Researcher: The target is a bacterial GNAT family N-acetyltransferase: MKQYRIDELRPKDHEEIKAYFEERFGSSQMEGVYWIPLDPDLLDEVQAAHAECQPFYFAVVLQPTTISFEFLIRTRNRVRCDCIRYANDAQRDSIIHFADSIFETLKILT

The starting nanobody, numbered sequentially along its chain, is: QVQLVESGGGLVQPGGSLRLSCAASGSTFGLVLEGWYRQAPGEQRESVASMNMQGQTTYADSVKGRFTISRDNAKNTVALQMNSLKPEDTAVYYCHAEGLRRLRFVDYWGQGTQVTVSS

Here is the predicted structure of the unmutated complex.
Amino acid sequence: MKQYRIDELRPKDHEEIKAYFEERFGSSQMEGVYWIPLDPDLLDEVQAAHAECQPFYFAVVLQPTTISFEFLIRTRNRVRCDCIRYANDAQRDSIIHFADSIFETLKILT
Amino acid sequence: QVQLVESGGGLVQPGGSLRLSCAASGSTFGLVLEGWYRQAPGEQRESVASMNMQGQTTYADSVKGRFTISRDNAKNTVALQMNSLKPEDTAVYYCHAEGLRRLRFVDYWGQGTQVTVSS
Repeated sequence: MKQYRIDELRPKDHEEIKAYFEERFGSSQMEGVYWIPLDPDLLDEVQAAHAECQPFYFAVVLQPTTISFEFLIRTRNRVRCDCIRYANDAQRDSIIHFADSIFETLKILT
Repeated sequence: QVQLVESGGGLVQPGGSLRLSCAASGSTFGLVLEGWYRQAPGEQRESVASMNMQGQTTYADSVKGRFTISRDNAKNTVALQMNSLKPEDTAVYYCHAEGLRRLRFVDYWGQGTQVTVSS
């Protein structure tokens, strides 16, 4: 599974999600893309060893009717590195929980 | 572990000023010093001043024009300048921060500092 995706967002849902992410994570340089940092305790062994690549992130991609939480974990300091990889089970579960907690807070039906 | 420590409270006469400061220490990765809350006896805790990640500020109507929030991310501090103090401002003032730990939202509160405005 490469992403956790929610379709059929209402315009109100999209507006609320956008405001939420911009307030907490700042505006991104690319419209609709937000980079969410993983704290050091959530990194896998390779990522934890790559101190110069830290911090690591996953992307949230927000479009008019969809939102995707991407499971690719990457540094923003390098284009290529063996530390860039898909979330392990613990990381994936944490990303899903992060997404679901936001939907609960904003009262978004999924 | 995250620790928030407030300072700068005390007793002041109406019309006086105080400056509150809050310092964060410990595991501060991704921590956002969000702002200041207050609670008077018998009342609910209320937001006084907040600052989002972009530095945009929000103030309670009762303090607008009198209070100013400021933040120094390099020092992990947030401050509240309180001018033209009134007896109604008497409360315990709390610093609040938000963190993201294992992608779970965590709220951190200081122990509070007493502000008393009295003749």

Modeller: All structures and binding outcomes here are inferred by computation, not measured.

Researcher: What does L100Y/F105L do in the binder's CDR3?

Modeller: It is far inferior to the starting design by the score. Originally, binder Leu100 rests on target Phe25 and Phe98, while binder Phe105 lies against Tyr20, Arg24, Phe98 and Ile102. The mutant has no reliable pose, so its contacts are unknown. Enlarging one side chain while shrinking the other may spoil the fit to this largely aromatic patch.

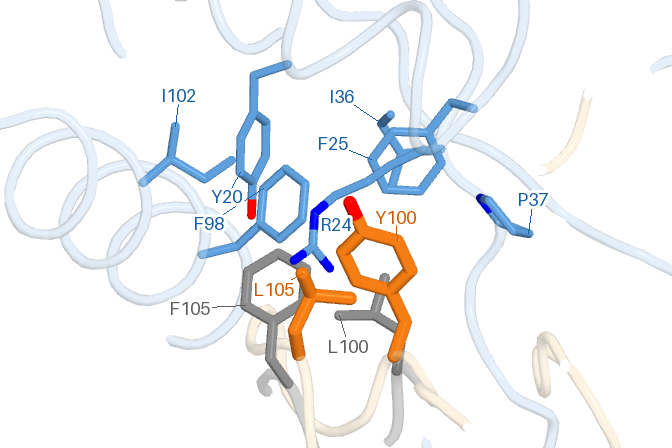
L100Y/F105L laid onto the earlier pose near target Tyr20, Phe25 and Phe98, with old side chains gray, new ones orange and target residues blue. In every panel, a dashed line is a polar contact in that particular model; the text goes by what most predictions agree on, which may be fewer bonds.

Researcher: And F29L/R104M, in CDR1 and CDR3?

Modeller: By the score, this mutant is far inferior to the start, and its placement is uncertain. It gives up the Phe29 ring, which covers target Pro37 through Pro40 and Pro55, and Arg104, which leans on target His97. Aromatic rings pack well against prolines, so leucine may be a poor replacement, but either substitution could be responsible.

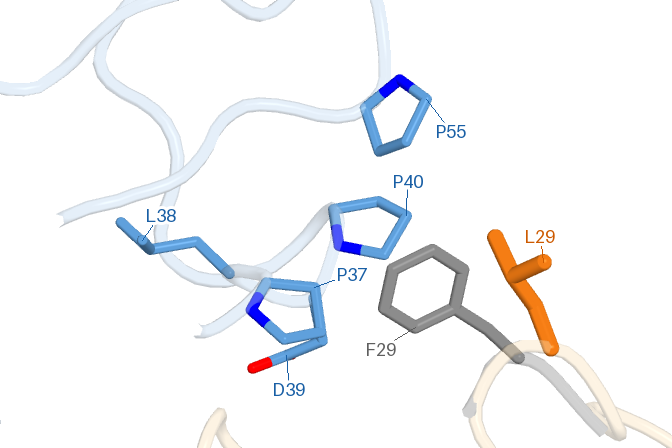
F29L laid onto the earlier pose beside target Pro37, Pro40 and Pro55.

Researcher: How does L33R/E98T, also in CDR1 and CDR3, compare?

Modeller: It is far superior by the score and becomes the running best. Binder Leu33 has no stable contact, and Arg33 only grazes target Glu23 and Arg24. Thr98 gives up the salt bridge from Glu98 to Arg24. Elsewhere, binder Val32 settles against Arg24 and Phe25, and Asn52 hydrogen-bonds to the target's Glu22 backbone, although Phe29 leaves Pro37 and Met53 stops packing on Arg24. The benefit may come from this resettling, since the substituted residues' own contacts explain little.

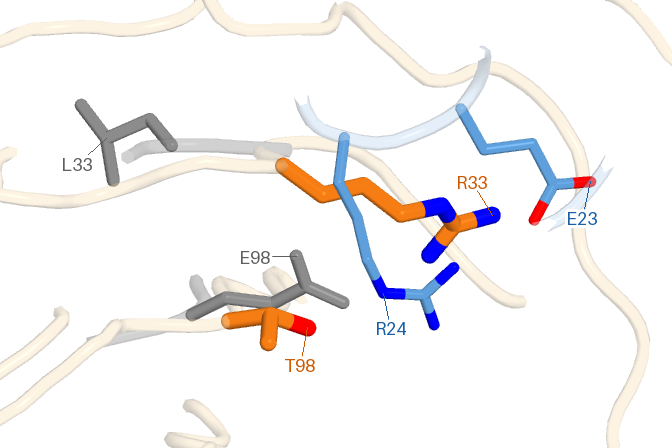
L33R/E98T near target Glu23 and Arg24, with the old binder laid onto the new pose.

Researcher: What about Q54K/Q56E in CDR2?

Modeller: The score rates it superior, so both substitutions carry forward. Binder Lys54 keeps the glutamine's contact with target Gly26 and its hydrogen bond to the Ser27 backbone, but lets go of Phe25. Glu56 preserves the hydrogen bonds to Ser27 and adds packing on Gly26, whose lack of a side chain allows close approach. Binder Arg33 also packs against Arg24. Neither new charge forms a salt bridge with the target, so a snugger fit is the likelier explanation.

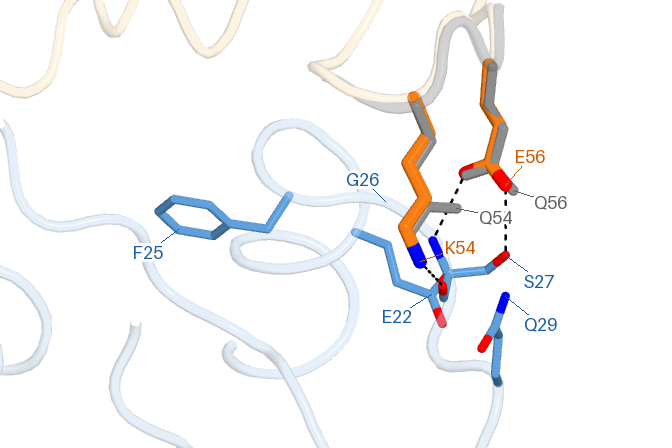
Q54K/Q56E beside target Phe25, Gly26 and Ser27.

Researcher: What comes of R33K/K54H?

Modeller: This one is far inferior to the running best by the score. Binder Lys33 trades the arginine's position beside the like-charged target Arg24 for a salt bridge with Glu23, and Arg101 gains one with target Asp39. However, His54 bonds to the backbone of Phe25 instead of Ser27, and binder Met53 loses its main-chain hydrogen bond with Arg24. New charge pairs apparently cannot make up for disturbing these backbone bonds.

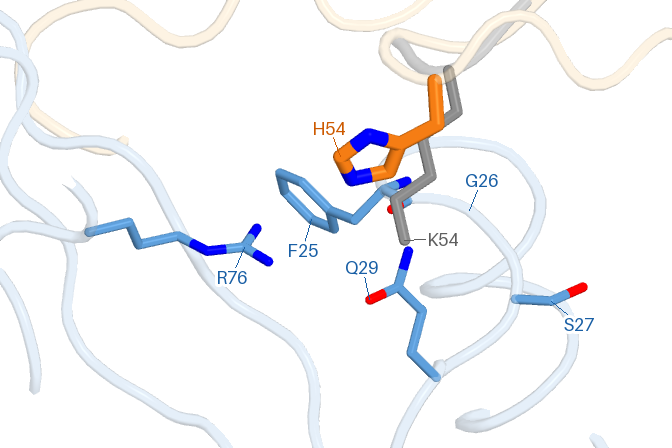
K54H beside target Phe25, Gly26 and Ser27.

Researcher: How does M53F/L103F, in CDR2 and CDR3, fare?

Modeller: It scores as far inferior, with no dependable pose. In the running best, Met53 lies on target Phe25 and Pro37, and Leu103 sits among target Leu42, Phe58, Ser94, Ile95 and Phe98. That mostly hydrophobic pocket may be too tight for a rigid ring, though the substitution at 53 could contribute too.

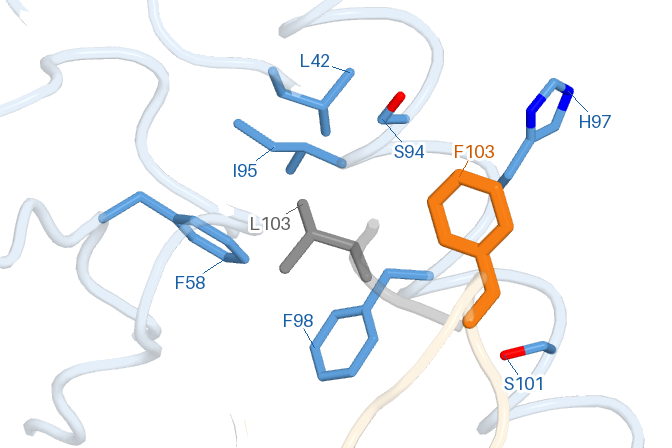
L103F among target Leu42, Phe58, Ile95 and Phe98.

Researcher: And T98E/R102G, both in CDR3?

Modeller: Superior by the score, it takes over as the running best. Where threonine has no lasting contact, the restored Glu98 packs against target Arg24 and forms a salt bridge with it. Gly102 loses the arginine's hydrogen bond to the target's Asp41 backbone but keeps the one from its own backbone to Asp39, which needs no side chain. Binder Arg33 gains a salt bridge with Glu23, and Phe29 gains contact with Pro55. Complementary charges at Glu23 and Arg24 plausibly help, though glycine's flexibility might as well.

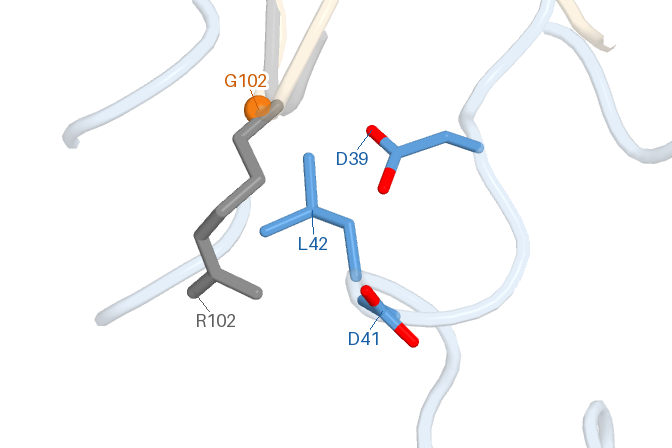
R102G beside target Asp39, Asp41 and Leu42.

Researcher: What happens with L100V/F105L?

Modeller: The score puts it far below the running best. Binder Val100 still touches target Phe98 but no longer reaches Phe25. Leu105 meets only Phe98 and Ser101, whereas phenylalanine spans Tyr20, Arg24, Phe25, Phe98 and Ile102. Binder Glu56 also slips off Gly26. Both replacements are hydrophobic but smaller, and probably leave the aromatic patch underfilled.

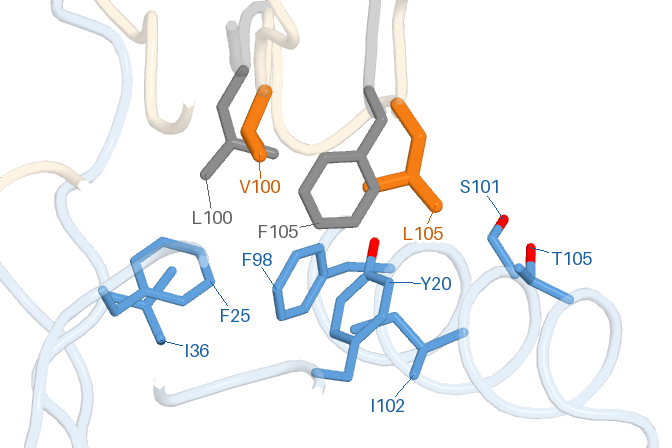
L100V/F105L near target Tyr20, Phe25, Phe98 and Ile102.

Researcher: How about L100W/L103K?

Modeller: That mutant is far inferior by the score. Binder Trp100 contacts target His97 and Phe98, abandoning Phe25. Lys103 leaves the leucine's pocket to lie on His97 and form a salt bridge with target Asp93, while binder Arg104 loses its packing and hydrogen bond with His97. Burying a charge is costly, which may explain why lysine goes elsewhere. Extra bulk at 100 does not rescue the pair.

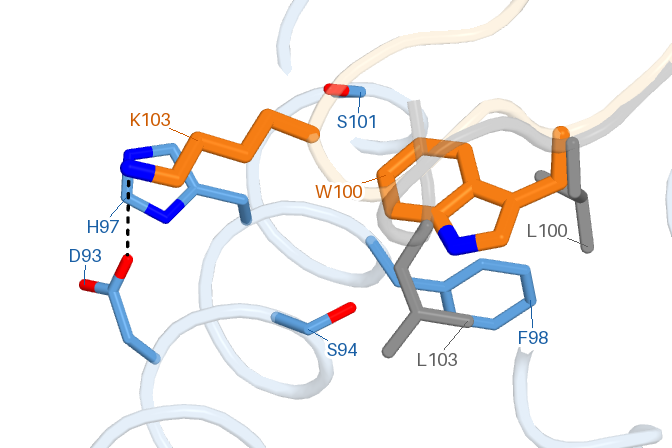
L100W/L103K near target Asp93, His97 and Phe98, with the old binder laid onto the new pose.

Researcher: Where does F29S/M53F land?

Modeller: It is inferior to the running best by the score. Little Ser29 makes no persistent contact, whereas phenylalanine covers target Leu38, Asp39, Pro40 and Pro55. Binder Phe53 retains the main-chain bond with Arg24 but loses methionine's packing on Phe25 and Pro37. Binder Arg33 still touches Glu23, without the salt bridge. Lost nonpolar contact at both positions is a reasonable explanation.

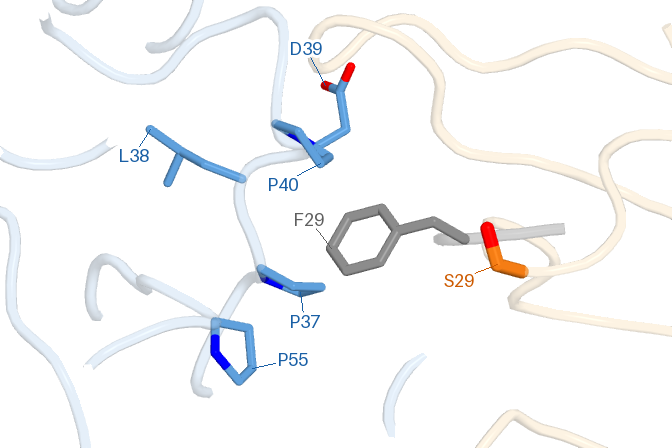
F29S beside target Leu38, Asp39, Pro40 and Pro55.

Researcher: What is the result for R33L/K54N?

Modeller: It is far inferior by the score and cannot be placed with confidence. Returning to leucine removes the charge that pairs binder Arg33 with target Glu23. Asparagine is much shorter than Lys54 and may not reach the target's Ser27 backbone. Without a pose, both explanations remain tentative.

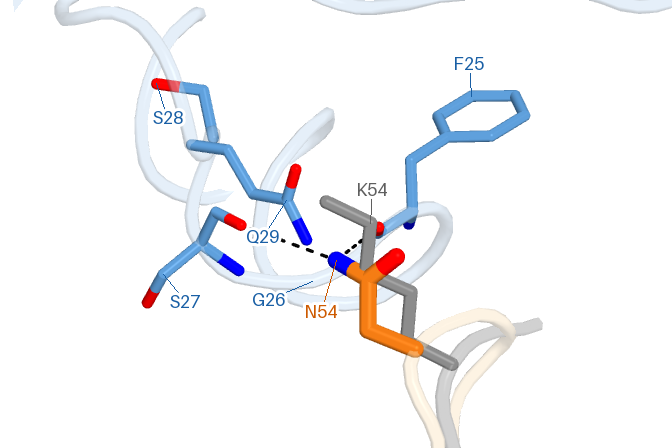
K54N beside target Gly26, Ser27 and Ser28.

Researcher: And N52Y/M53Y in CDR2?

Modeller: The score ranks it as inferior. Binder Tyr52 keeps asparagine's hydrogen bond to the target's Glu22 backbone, adds one to Glu23 and spreads across Glu23 through Gly26. Tyr53 keeps Phe25 and Pro37, reaches target Tyr57 and bonds to the Trp35 backbone, but the main-chain bond with Arg24 disappears. Binder Val32 shifts from Arg24 to Pro37, and Phe29 loses Leu38 and Asp39. The rings seem to win their contacts by displacing useful ones.

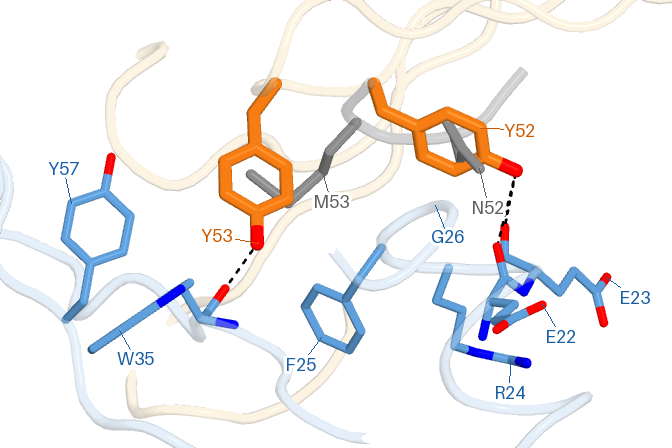
N52Y/M53Y near target Glu22 through Gly26, Trp35 and Tyr57.

Researcher: What does M53V/E98Y give?

Modeller: A far inferior mutant by the score, with no trustworthy pose. Binder Tyr98 cannot make glutamate's salt bridge with target Arg24, but an earlier running best manages without it, so tyrosine's bulk may matter more. Short, branched Val53 may also miss the Phe25 and Pro37 surface that methionine reaches.

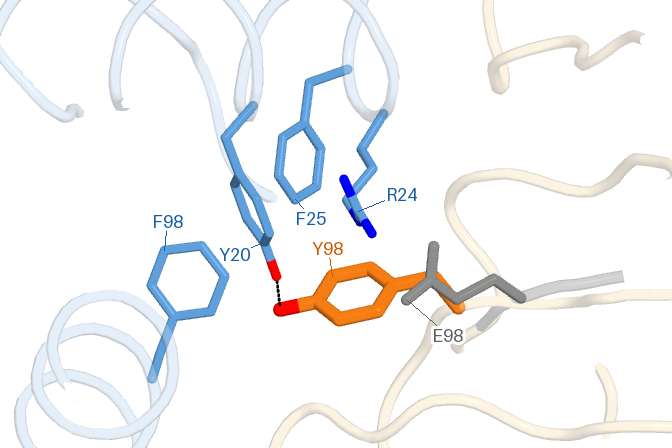
E98Y near target Tyr20, Arg24 and Phe25.

Researcher: How does F29P/L103I do?

Modeller: By the score it is far inferior. Binder Pro29 holds none of phenylalanine's contacts. Ile103 touches target Ser94, His97 and Phe98 but loses Leu42, Phe58 and Ile95. Binder Leu100 also leaves Phe25, and Arg104 leaves His97. Isoleucine matches leucine in size but branches closer to the backbone, which may keep it from entering the pocket fully.

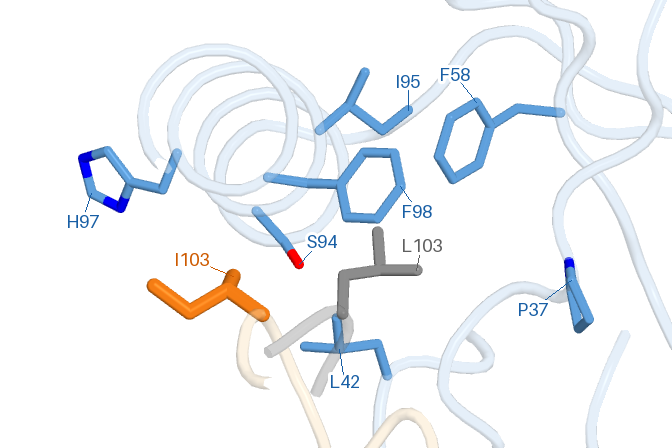
L103I near target Leu42, Phe58, Ile95 and His97.

Researcher: What about N52D/K54N?

Modeller: It too scores as far inferior to the running best. Binder Asp52 lies against target Glu23, losing asparagine's contact with Arg24 and its bond to the Glu22 backbone. Asn54 still touches Gly26, but neither it nor Glu56 bonds to the Ser27 backbone, and Met53 loses its bond with Arg24. Aspartate lacks asparagine's side-chain hydrogen-bond donor and brings negative charge to an acidic spot, which may help unravel this network.

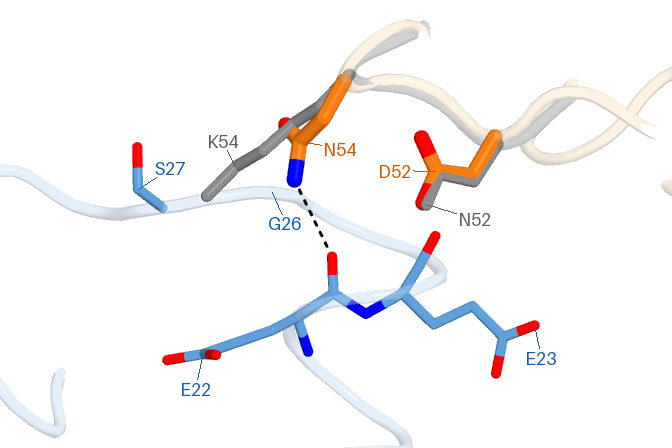
N52D/K54N near target Glu22, Glu23, Gly26 and Ser27, with the old binder laid onto the new pose.

Researcher: And L103I/F105L?

Modeller: The pair is far inferior by the score. Binder Ile103 again misses the pocket's interior, touching only target Ser94 and His97, and Leu105 retains only Tyr20. Binder Leu100 loses Phe25, and Arg104 loses His97. Substitutions that look conservative thus appear to loosen much of CDR3.

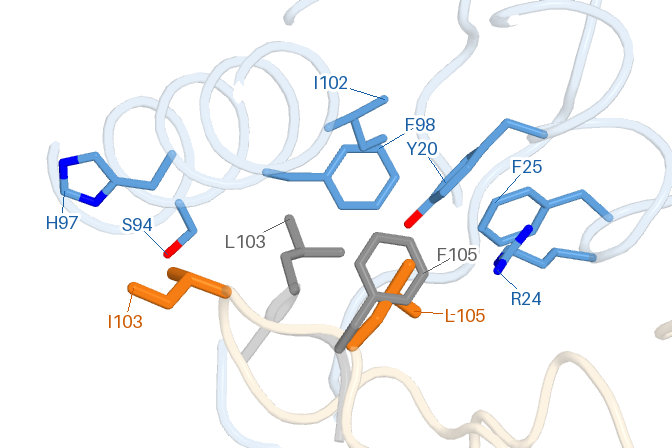
L103I/F105L near target Tyr20, Ser94, His97 and Phe98.

Researcher: What does L103V/F105Y do?

Modeller: It comes out far inferior by the score. Binder Val103 meets only target His97, and Tyr105 only Tyr20. Binder Gly102 loses its bond to Asp39, Leu100 leaves Phe25, and Arg33 comes off Arg24. Valine is probably too short for the pocket, and tyrosine's hydroxyl may suit the nonpolar patch poorly, though their effects cannot be separated.

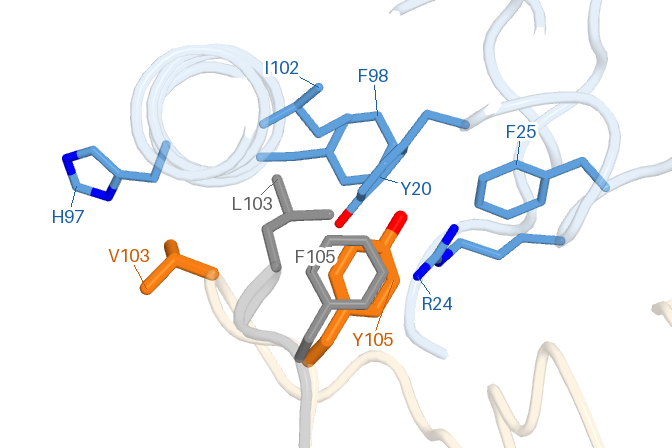
L103V/F105Y near target Tyr20, His97 and Phe98.

Researcher: Which design is best overall?

Modeller: The one carrying L33R/Q54K/Q56E/R102G, with position 98 back at its original glutamate. It is far superior to the start by the score, and its interface is predicted with confidence: QVQLVESGGGLVQPGGSLRLSCAASGSTFGLVREGWYRQAPGEQRESVASMNMKGETTYADSVKGRFTISRDNAKNTVALQMNSLKPEDTAVYYCHAEGLRGLRFVDYWGQGTQVTVSS

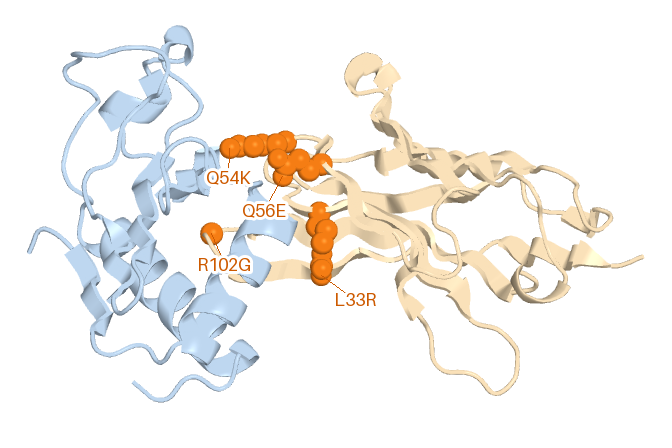
The final complex, with the target pale blue, the binder pale orange and side chains that differ from the start as orange spheres.

Researcher: So what does this target want from a binder?

Modeller: The predictions favor closely fitted hydrophobic side chains in CDR3: Leu103 in the pocket lined by target Leu42, Phe58, Ile95 and Phe98, with Leu100 and Phe105 over the patch around Phe25 and Phe98. Binder Arg104 holds target His97, while glycine suffices at 102. Elsewhere, they favor a ring at binder 29 against target Pro40 and Pro55, Val32 against Arg24 and Phe25, and flexible Met53 on Phe25 and Pro37.

On the polar side, they favor binder Arg33 and Glu98 opposite target Glu23 and Arg24, with Asn52, Met53, Lys54 and Glu56 hydrogen-bonding to the target backbone between Glu22 and Ser27.

They disfavor shrinking binder 29, 100 or 105, changing leucine's shape or adding charge at 103, crowding CDR2 with rings, and gaining salt bridges at the expense of pocket packing or backbone bonds. Because every mutant changes two residues, these preferences for individual positions remain inferences.